Researcher: The target is a heme-binding protein from Pseudomonadota: MGLNLAIAITDDGGHLIAFERADATPFLAAEVAINKAWTAASFGLDTMIWNQVVAQPATAPLANHPRVMPVGGGVPIVVGGRVVGGIGISGGAAQQDHDMAVAALEAAGLEVSK

The starting binder is a nanobody, numbered sequentially along its chain: QVQLQESGGGLVQPGGSLRLSCAASGRTFSIFFASWFRQAPGKEREFVAVALWGGDHAFYADSVQGRFTVSRDDAKNTVYLQMNSLKPEDTAVYYCAILVVRGGYLSYDYWGQGTQVTVSA

Predicted complex (target, then binder):
């Protein structure tokens, strides 16, 4: 596999609780993965959908928040209908990162938000 | 490549306890998620529990909350499900599933063959 990934998990308060990356992963990808998890957990909303949210004039200024990462690869972690955290993956294309995050949650038996 | 083996199932009386194990073997991996599912005859598979990194962050289905505990032993690459106060409705085949991470590589869809748990008087 040719991707150098960073993978992050936050709790429902946005605190980082798990993180792993390849040694060769660019440091930006590590920060981005963390912020994707944070962003997804905040409103219980995929960062792929956040991308659409910040494209609207009324909400575009949210993209200026130092932690909002409106790029696919962040997905809320949901148990029993409650957001308990977020997962963020960076290092591939936005769609690849998103698909990997969804696949990881599905493999763990967790709900995927929608 | 990773192989999973569940064990620890059996017949137990209501109120009893069992500990299930899910042993992962293969090349060096970090287990990132570990989850347990169960399936009773004629029913759909249902989520039981998940442990996120470190075991301190575990989440449970409402039906088992307070009775079941997920843990892990990284030295043995093994995930456990401690089942206490067992009820007849806990009767099912129990499966584990894991997500492993190694460097720039994610691996998922690793499933065991299951272990039968039967709770009856």
């Amino acid at each position: 596999m040719g991707l150098n990934l960073a993978i992050a998990i936050t709790d429902d308060g946005g605190h980082l609780i798990a993180f792993e990356r390849a040694d060769a992963t660019p440091f930006l990808a590590a920060e981005v993965a963390i912020n994707k998890a944070w962003t997804a957990a905040s409103f219980g909303l995929d960062t792929m959908i956040w991308n659409q949210v910040v494209a609207q004039p009324a909400t575009a200024p949210l993209a200026n928040h130092p932690r909002v990462m409106p790029v696919g690869g962040g997905v809320p972690i949901v148990v029993g209908g409650r957001v308990v955290g977020g997962i963020g993956i960076s290092g591939g294309a936005a769609q690849q990162d998103h698909d990997m995050a969804v696949a990881a949650l599905e493999a763990a038996g967790l709900e995927v938000s929608k | 490549q990773v192989q999973l083996q569940e064990s620890g199932g059996g017949l137990v009386q209501p109120g009893g306890s069992l500990r299930l194990s899910c042993a992962a073997s293969g090349r060096t991996f970090s287990i990132f998620f570990a989850s347990w599912f169960r399936q009773a005859p004629g029913k759909e598979r249902e989520f039981v529990a998940v442990a996120l990194w470190g075991g301190d962050h575990a989440f449970y289905a409402d039906s088992v909350q307070g009775r079941f505990t997920v843990s892990r032993d990284d030295a043995k690459n093994t995930v456990y499900l401690q089942m206490n106060s067992l009820k007849p409705e806990d009767t099912a085949v129990y499966y584990c599933a894991i997500l492993v991470v190694r460097g720039g590589y994610l691996s998922y869809d690793y499933w065991g063959q299951g272990t039968q748990v039967t709770v009856s008087a």

Modeller: All structures and binding effects discussed here are computed predictions, not experimental measurements.

Researcher: The first candidate changes the binder's tyrosine 105 to isoleucine and leucine 106 to glycine, in CDR3. Tyr105 rests on target Met1, and Leu106 on target Ile7 and Met100. Is binding better or worse?

Modeller: Worse, by prediction. No reliable bound arrangement emerges. Glycine may remove useful hydrophobic contact and loosen the loop, but the two mutations can't be separated.

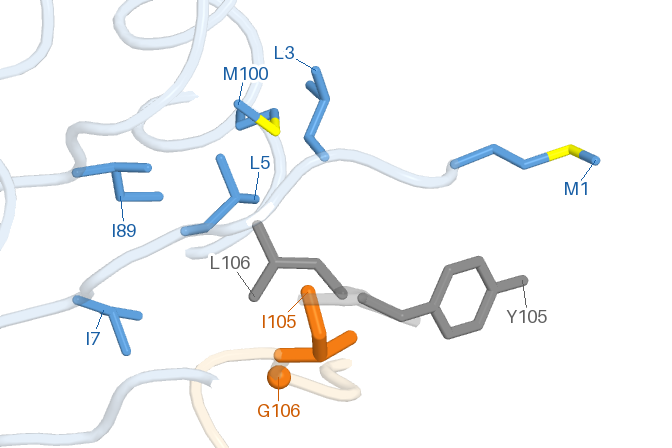
Tyrosine 105 to isoleucine and leucine 106 to glycine near target Met1, Ile7 and Met100, with old side chains gray, new ones orange and target residues blue. The close-ups each come from a single predicted structure, whose polar contacts are dashed; some don't hold up in repeat predictions, and the text doesn't count them.

Researcher: In CDR1, Ser35 hydrogen-bonds to the backbone of target Ala108; in CDR2, Val50 contacts target Leu110. Is binding impaired by serine 35 to phenylalanine with valine 50 to phenylalanine?

Modeller: Yes, predicted binding is impaired. The binder can't be placed with confidence; two rings probably crowd the end of the target's helix.

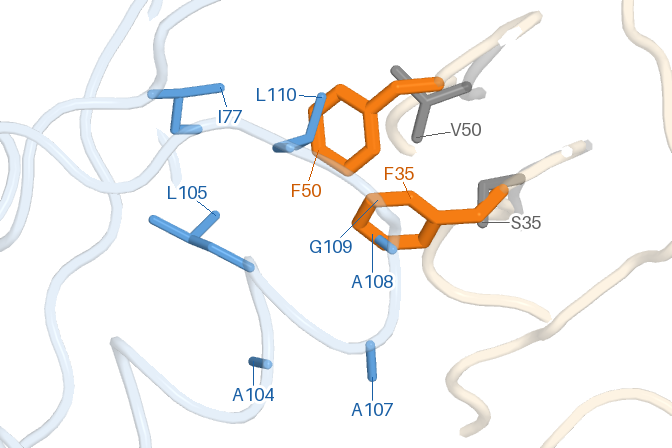
Serine 35 to phenylalanine and valine 50 to phenylalanine, overlaid on the earlier pose near target Ala108 and Leu110.

Researcher: In CDR3, Val101 meets target Ile7 and Glu20, while Gly104 grazes target Leu3, Leu5 and Ala22. Explain what valine 101 to proline with glycine 104 to tyrosine does.

Modeller: The pair impairs modelled binding, leaving the new contacts uncertain. Both mutations restrict the backbone, which could distort the loop.

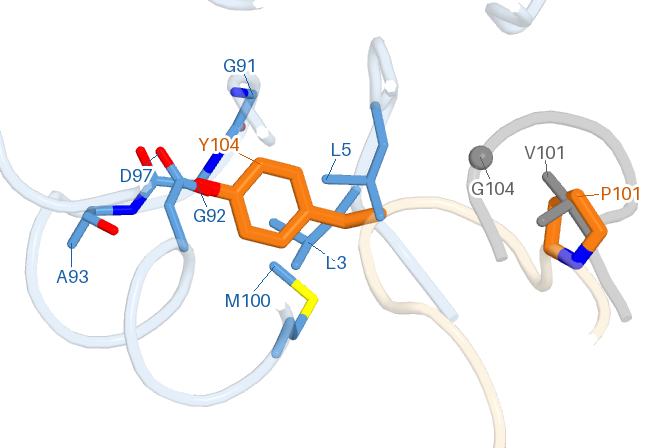
Valine 101 to proline and glycine 104 to tyrosine, overlaid on the earlier pose near target Leu3, Leu5 and Met100.

Researcher: Binder Phe32, in CDR1, lies against target Ile7, Ile9 and Ala18. Tell me whether phenylalanine 32 to leucine, with serine 35 to arginine at that backbone hydrogen bond, leaves the binder holding the target more or less tightly.

Modeller: Less tightly in the prediction, with no dependable pose. Leucine may cover the hydrophobic patch less fully, or arginine may not fit serine's space.

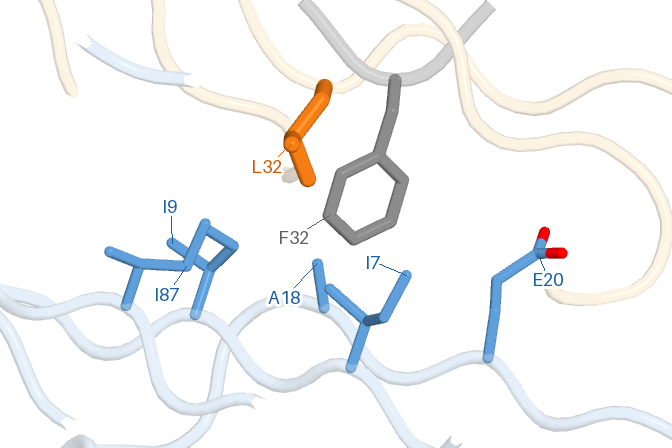
Phenylalanine 32 to leucine beside target Ile7, Ile9 and Ala18.

Researcher: Is binding impaired by phenylalanine 32 to arginine, on that same patch, together with tyrosine 105 to histidine, next to target Met1?

Modeller: Yes, it is expected to weaken. The complex is too uncertain to read contacts from, but a charge would plausibly be costly among those isoleucines.

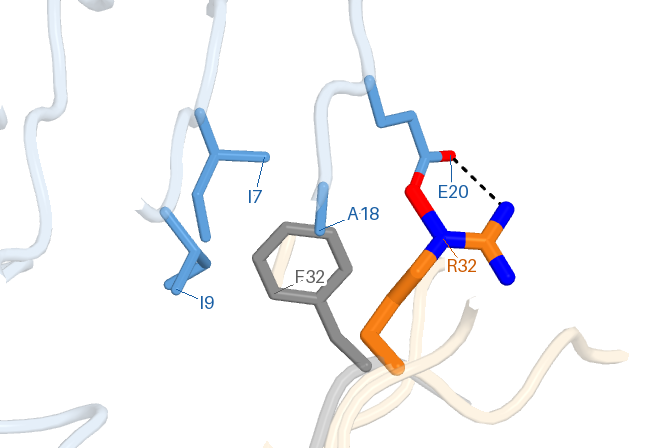
Phenylalanine 32 to arginine beside target Ile7, Ile9, Ala18 and Glu20.

Researcher: In CDR2, Leu52 just brushes target Ile77; in CDR3, Leu99 sits on target Ala104. What does leucine 52 to valine with leucine 99 to valine do?

Modeller: It greatly enhances predicted binding, and this becomes the working design. Val52 lightly touches target Ile9 and Ala18, and Val99 meets target Ala107. Shorter side chains may let the binder seat more comfortably. The contacts alone don't explain the gain, since some disappear, including binder Ser30's hydrogen bond to target Glu20.

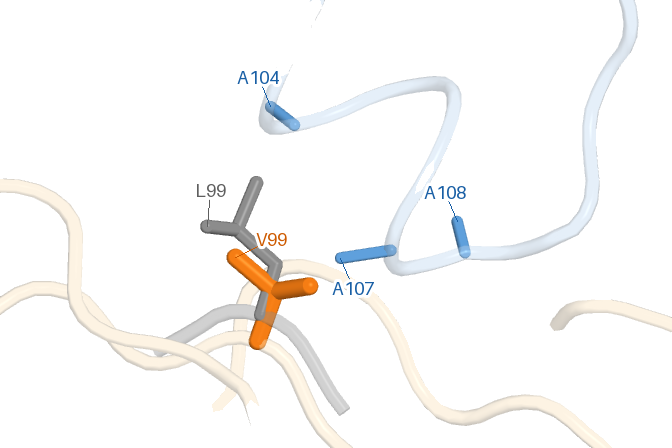
Leucine 99 to valine beside target Ala104, Ala107 and Ala108.

Researcher: Binder Leu106 still contacts target Ile7. With leucine 106 to tyrosine, does the candidate bind better or worse than the working design?

Modeller: Worse, as modelled. Tyr106 finds no lasting contact, and binder Tyr108 loses target Ala103 and Ala107, although binder Val99 and Asp109 gain contacts on that helix. The larger ring probably shifts CDR3.

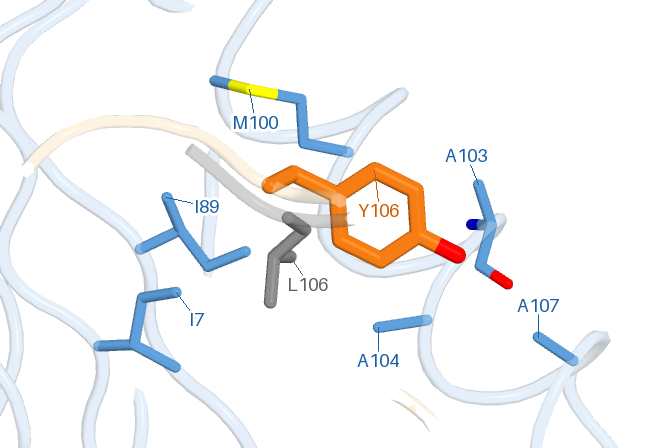
Leucine 106 to tyrosine near target Ile7, Met100, Ala103 and Ala107.

Researcher: Binder Ser35 retains its bond to target Ala108, and Phe59, in CDR2, contacts target Ile77, Val84 and Leu110. Is binding impaired by serine 35 to tryptophan with phenylalanine 59 to threonine?

Modeller: Yes, severely, according to the prediction, and no trustworthy pose remains. Tryptophan likely overfills a tight spot while threonine underfills a hydrophobic one.

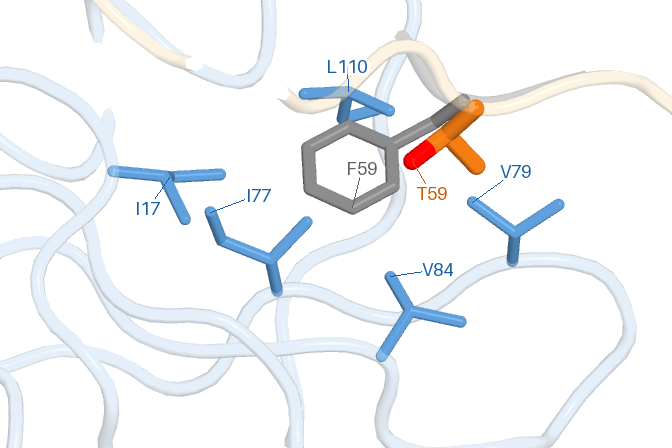
Phenylalanine 59 to threonine, overlaid on the earlier pose near target Ile77, Val84 and Leu110.

Researcher: Binder Phe32 now touches target Ile7, Ile9, Ala18 and Glu20, while Gly104 still skims target Leu3, Leu5 and Ala22. Explain the effect of phenylalanine 32 to tyrosine with glycine 104 to arginine.

Modeller: Computed binding falls sharply, and the binder's placement is unclear. Burying a hydroxyl or losing glycine's flexibility could each be responsible.

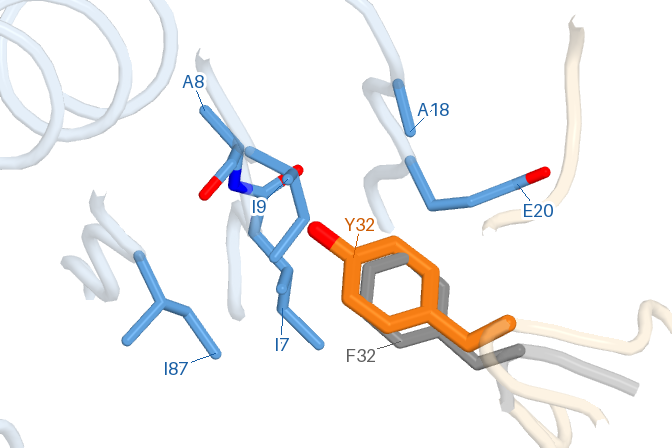
Phenylalanine 32 to tyrosine beside target Ile7, Ile9, Ala18 and Glu20.

Researcher: In CDR2, Trp53 only grazes target Ile17 and Ala18. Is binding better or worse with tryptophan 53 to leucine plus phenylalanine 32 to arginine, on the patch around target Ile7?

Modeller: It is predicted to be worse. Arg32 forms a salt bridge with target Glu20, and Leu53 reaches target Ile7, Ile9, Ala18 and Phe19. These gains apparently don't offset losing the phenyl ring's packing and binder Val101's contact with Glu20.

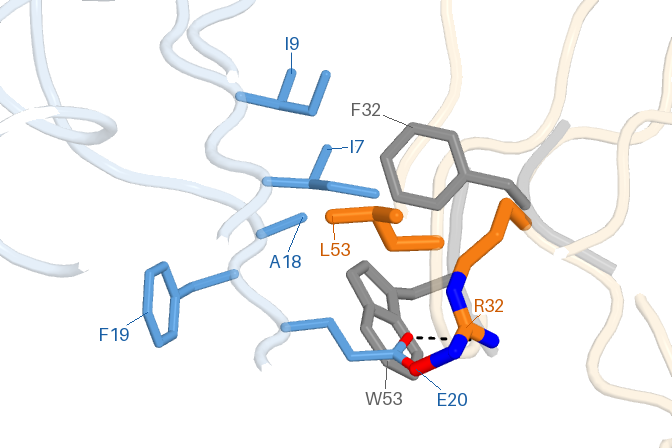
Tryptophan 53 to leucine and phenylalanine 32 to arginine near target Ile9, Ala18 and Glu20, with the old binder overlaid on the new pose.

Researcher: Is binding impaired by phenylalanine 59 to tryptophan, where the binder meets target Ile77, Val84 and Leu110?

Modeller: Not at all; predicted binding is greatly enhanced, and the mutation joins the working design. Trp59 spans target Ile17, Ile77, Val79 and Val84. Its broader ring seems to cover this hydrophobic strand surface more fully.

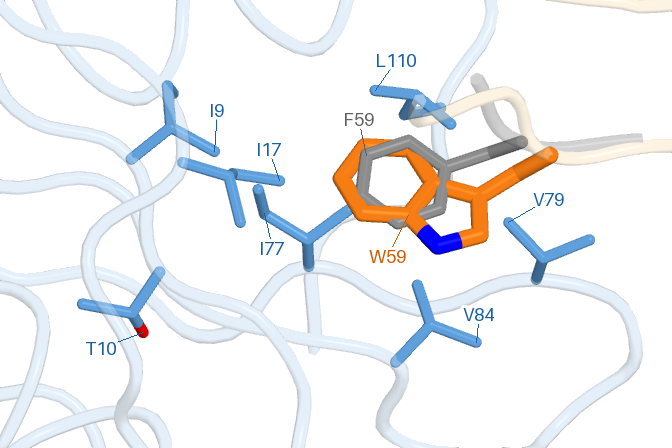
Phenylalanine 59 to tryptophan among target Ile17, Ile77, Val79 and Val84.

Researcher: In CDR1, Phe33 contacts target Ile9, Ala104, Leu105, Ala108 and Leu110, beside Ser35's hydrogen bond. What does phenylalanine 33 to methionine with serine 35 to glycine do?

Modeller: It strongly impairs modelled binding. Met33 keeps only target Ile9, and Gly35 loses the hydrogen bond. Framework Phe37 lets go of target Ala108 and Gly109, and framework Phe47 trades target Gly109 for Val79. The grip on the helix end appears to loosen.

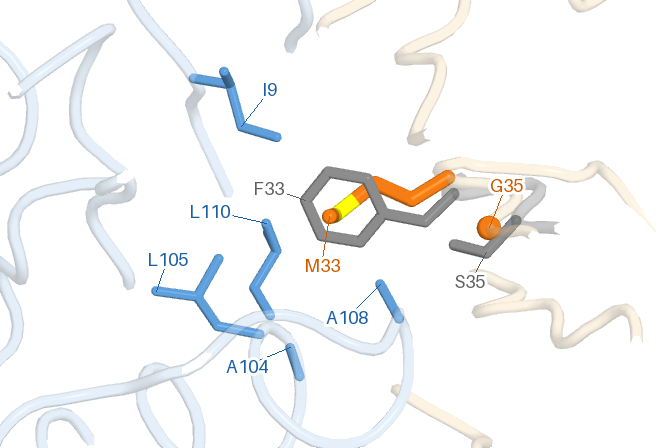
Phenylalanine 33 to methionine and serine 35 to glycine near target Ile9, Leu105 and Ala108.

Researcher: In CDR1, Ser30 now hardly reaches target Glu20, while binder Tyr105 lies on target Met1 and Gly2. Is binding better or worse with serine 30 to arginine and tyrosine 105 to leucine?

Modeller: Better, by prediction, and both are carried forward. Arg30 makes a salt bridge with target Glu20, and Leu105 contacts target Leu5. Either may help; here arginine reaches the acid without sacrificing binder Phe32.

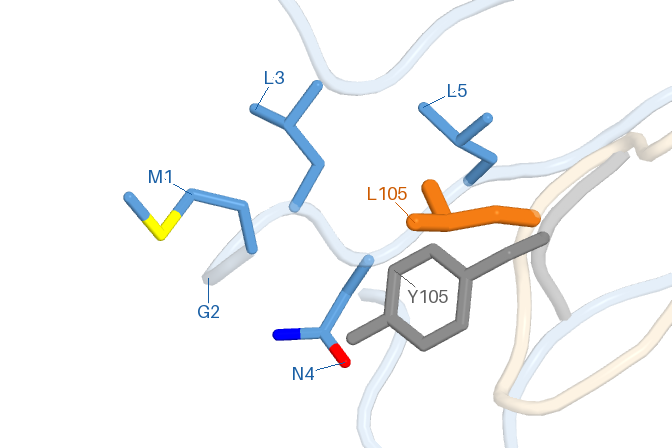
Tyrosine 105 to leucine beside target Met1, Gly2 and Leu5.

Researcher: Binder Trp53 has only a glancing contact with target Ala18. Is binding impaired by tryptophan 53 to glycine?

Modeller: No, expected binding is enhanced, so the working design takes the glycine. Gly53 also just skims target Ala18, so contacts don't explain it. Shedding a bulky, little-used ring may let CDR2 relax.

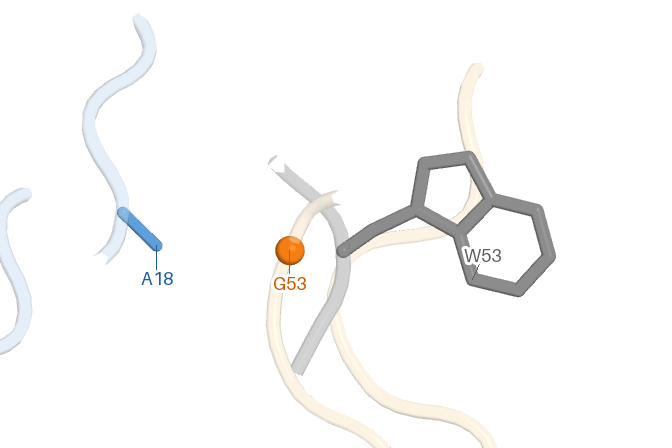
Tryptophan 53 to glycine beside target Ala18.

Researcher: Binder Val50 rests on target Leu110. Explain what valine 50 to isoleucine does.

Modeller: It greatly impairs predicted binding. Ile50 only brushes target Ala108 and Leu110. Binder Phe33, Phe47 and Val52 lose target Leu110, Gly109 and Ile17 respectively, though both phenylalanines find other partners. One extra carbon seems enough to disturb a snug fit.

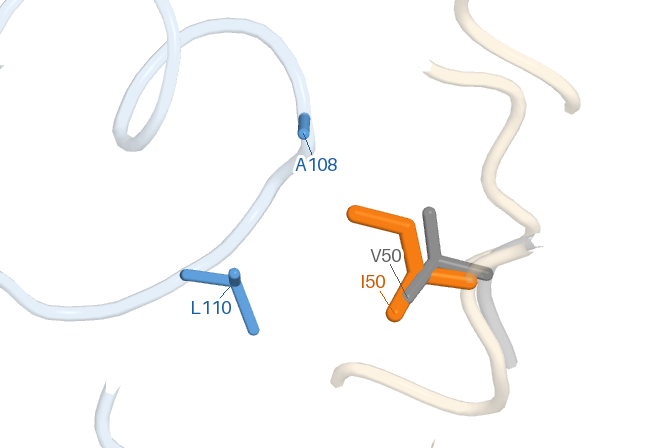
Valine 50 to isoleucine beside target Ala108 and Leu110.

Researcher: Binder Leu105 now contacts target Met1, Leu3 and Leu5. Does leucine 105 to serine leave binding stronger or weaker?

Modeller: Neither; computed binding looks about equal, and the working design keeps leucine. Ser105 scarcely touches target Leu3 and Leu5, suggesting that packing against this end of the target contributes little.

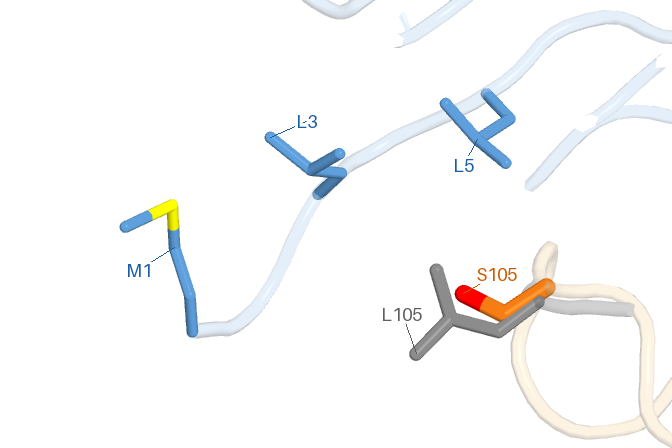
Leucine 105 to serine near target Met1, Leu3 and Leu5.

Researcher: Which design is best overall?

Modeller: The one combining serine 30 to arginine, leucine 52 to valine, tryptophan 53 to glycine, phenylalanine 59 to tryptophan, leucine 99 to valine and tyrosine 105 to leucine. Its interface is confidently modelled, and it is predicted to bind far better than the start: QVQLQESGGGLVQPGGSLRLSCAASGRTFRIFFASWFRQAPGKEREFVAVAVGGGDHAWYADSVQGRFTVSRDDAKNTVYLQMNSLKPEDTAVYYCAIVVVRGGLLSYDYWGQGTQVTVSA

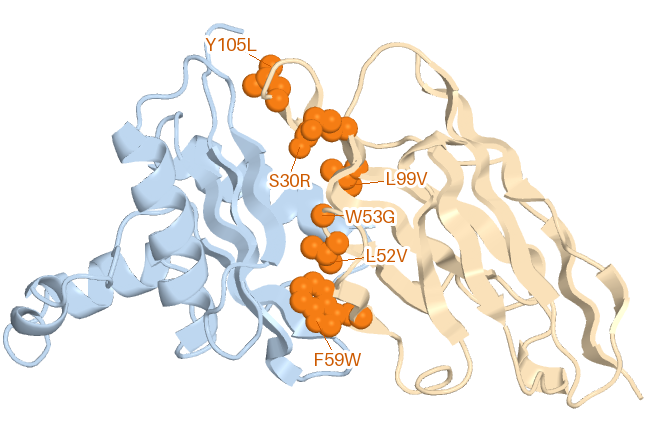
The whole final complex, with the target pale blue, the binder pale orange and side chains that differ from the start as orange spheres.

Researcher: What does this target want from a binder?

Modeller: The predictions favor closely fitted hydrophobic packing. Aromatic binder residues carry it: Phe32 on target Ile7, Ile9 and Ala18, Phe33 between target Ile9 and the helix, and Trp59 across target Ile17, Ile77, Val79 and Val84. Around target Ala108 to Leu110, they favor the binder's small, hydrogen-bonding Ser35 and compact Val50, flanked by Phe37 and Phe47. Binder Arg30 and Asp62 add salt bridges to target Glu20 and Arg82.

Elsewhere in the binder, they favor valines at 52 and 99, judged as a pair, glycine at 53 and leucine at 106, while 105 accepts leucine or serine. They argue against isoleucine at 50 and tyrosine at 106. Replacing Phe32, Phe33, Ser35, Val101 or Gly104 also looks unfavorable, although that evidence comes entirely from paired mutations.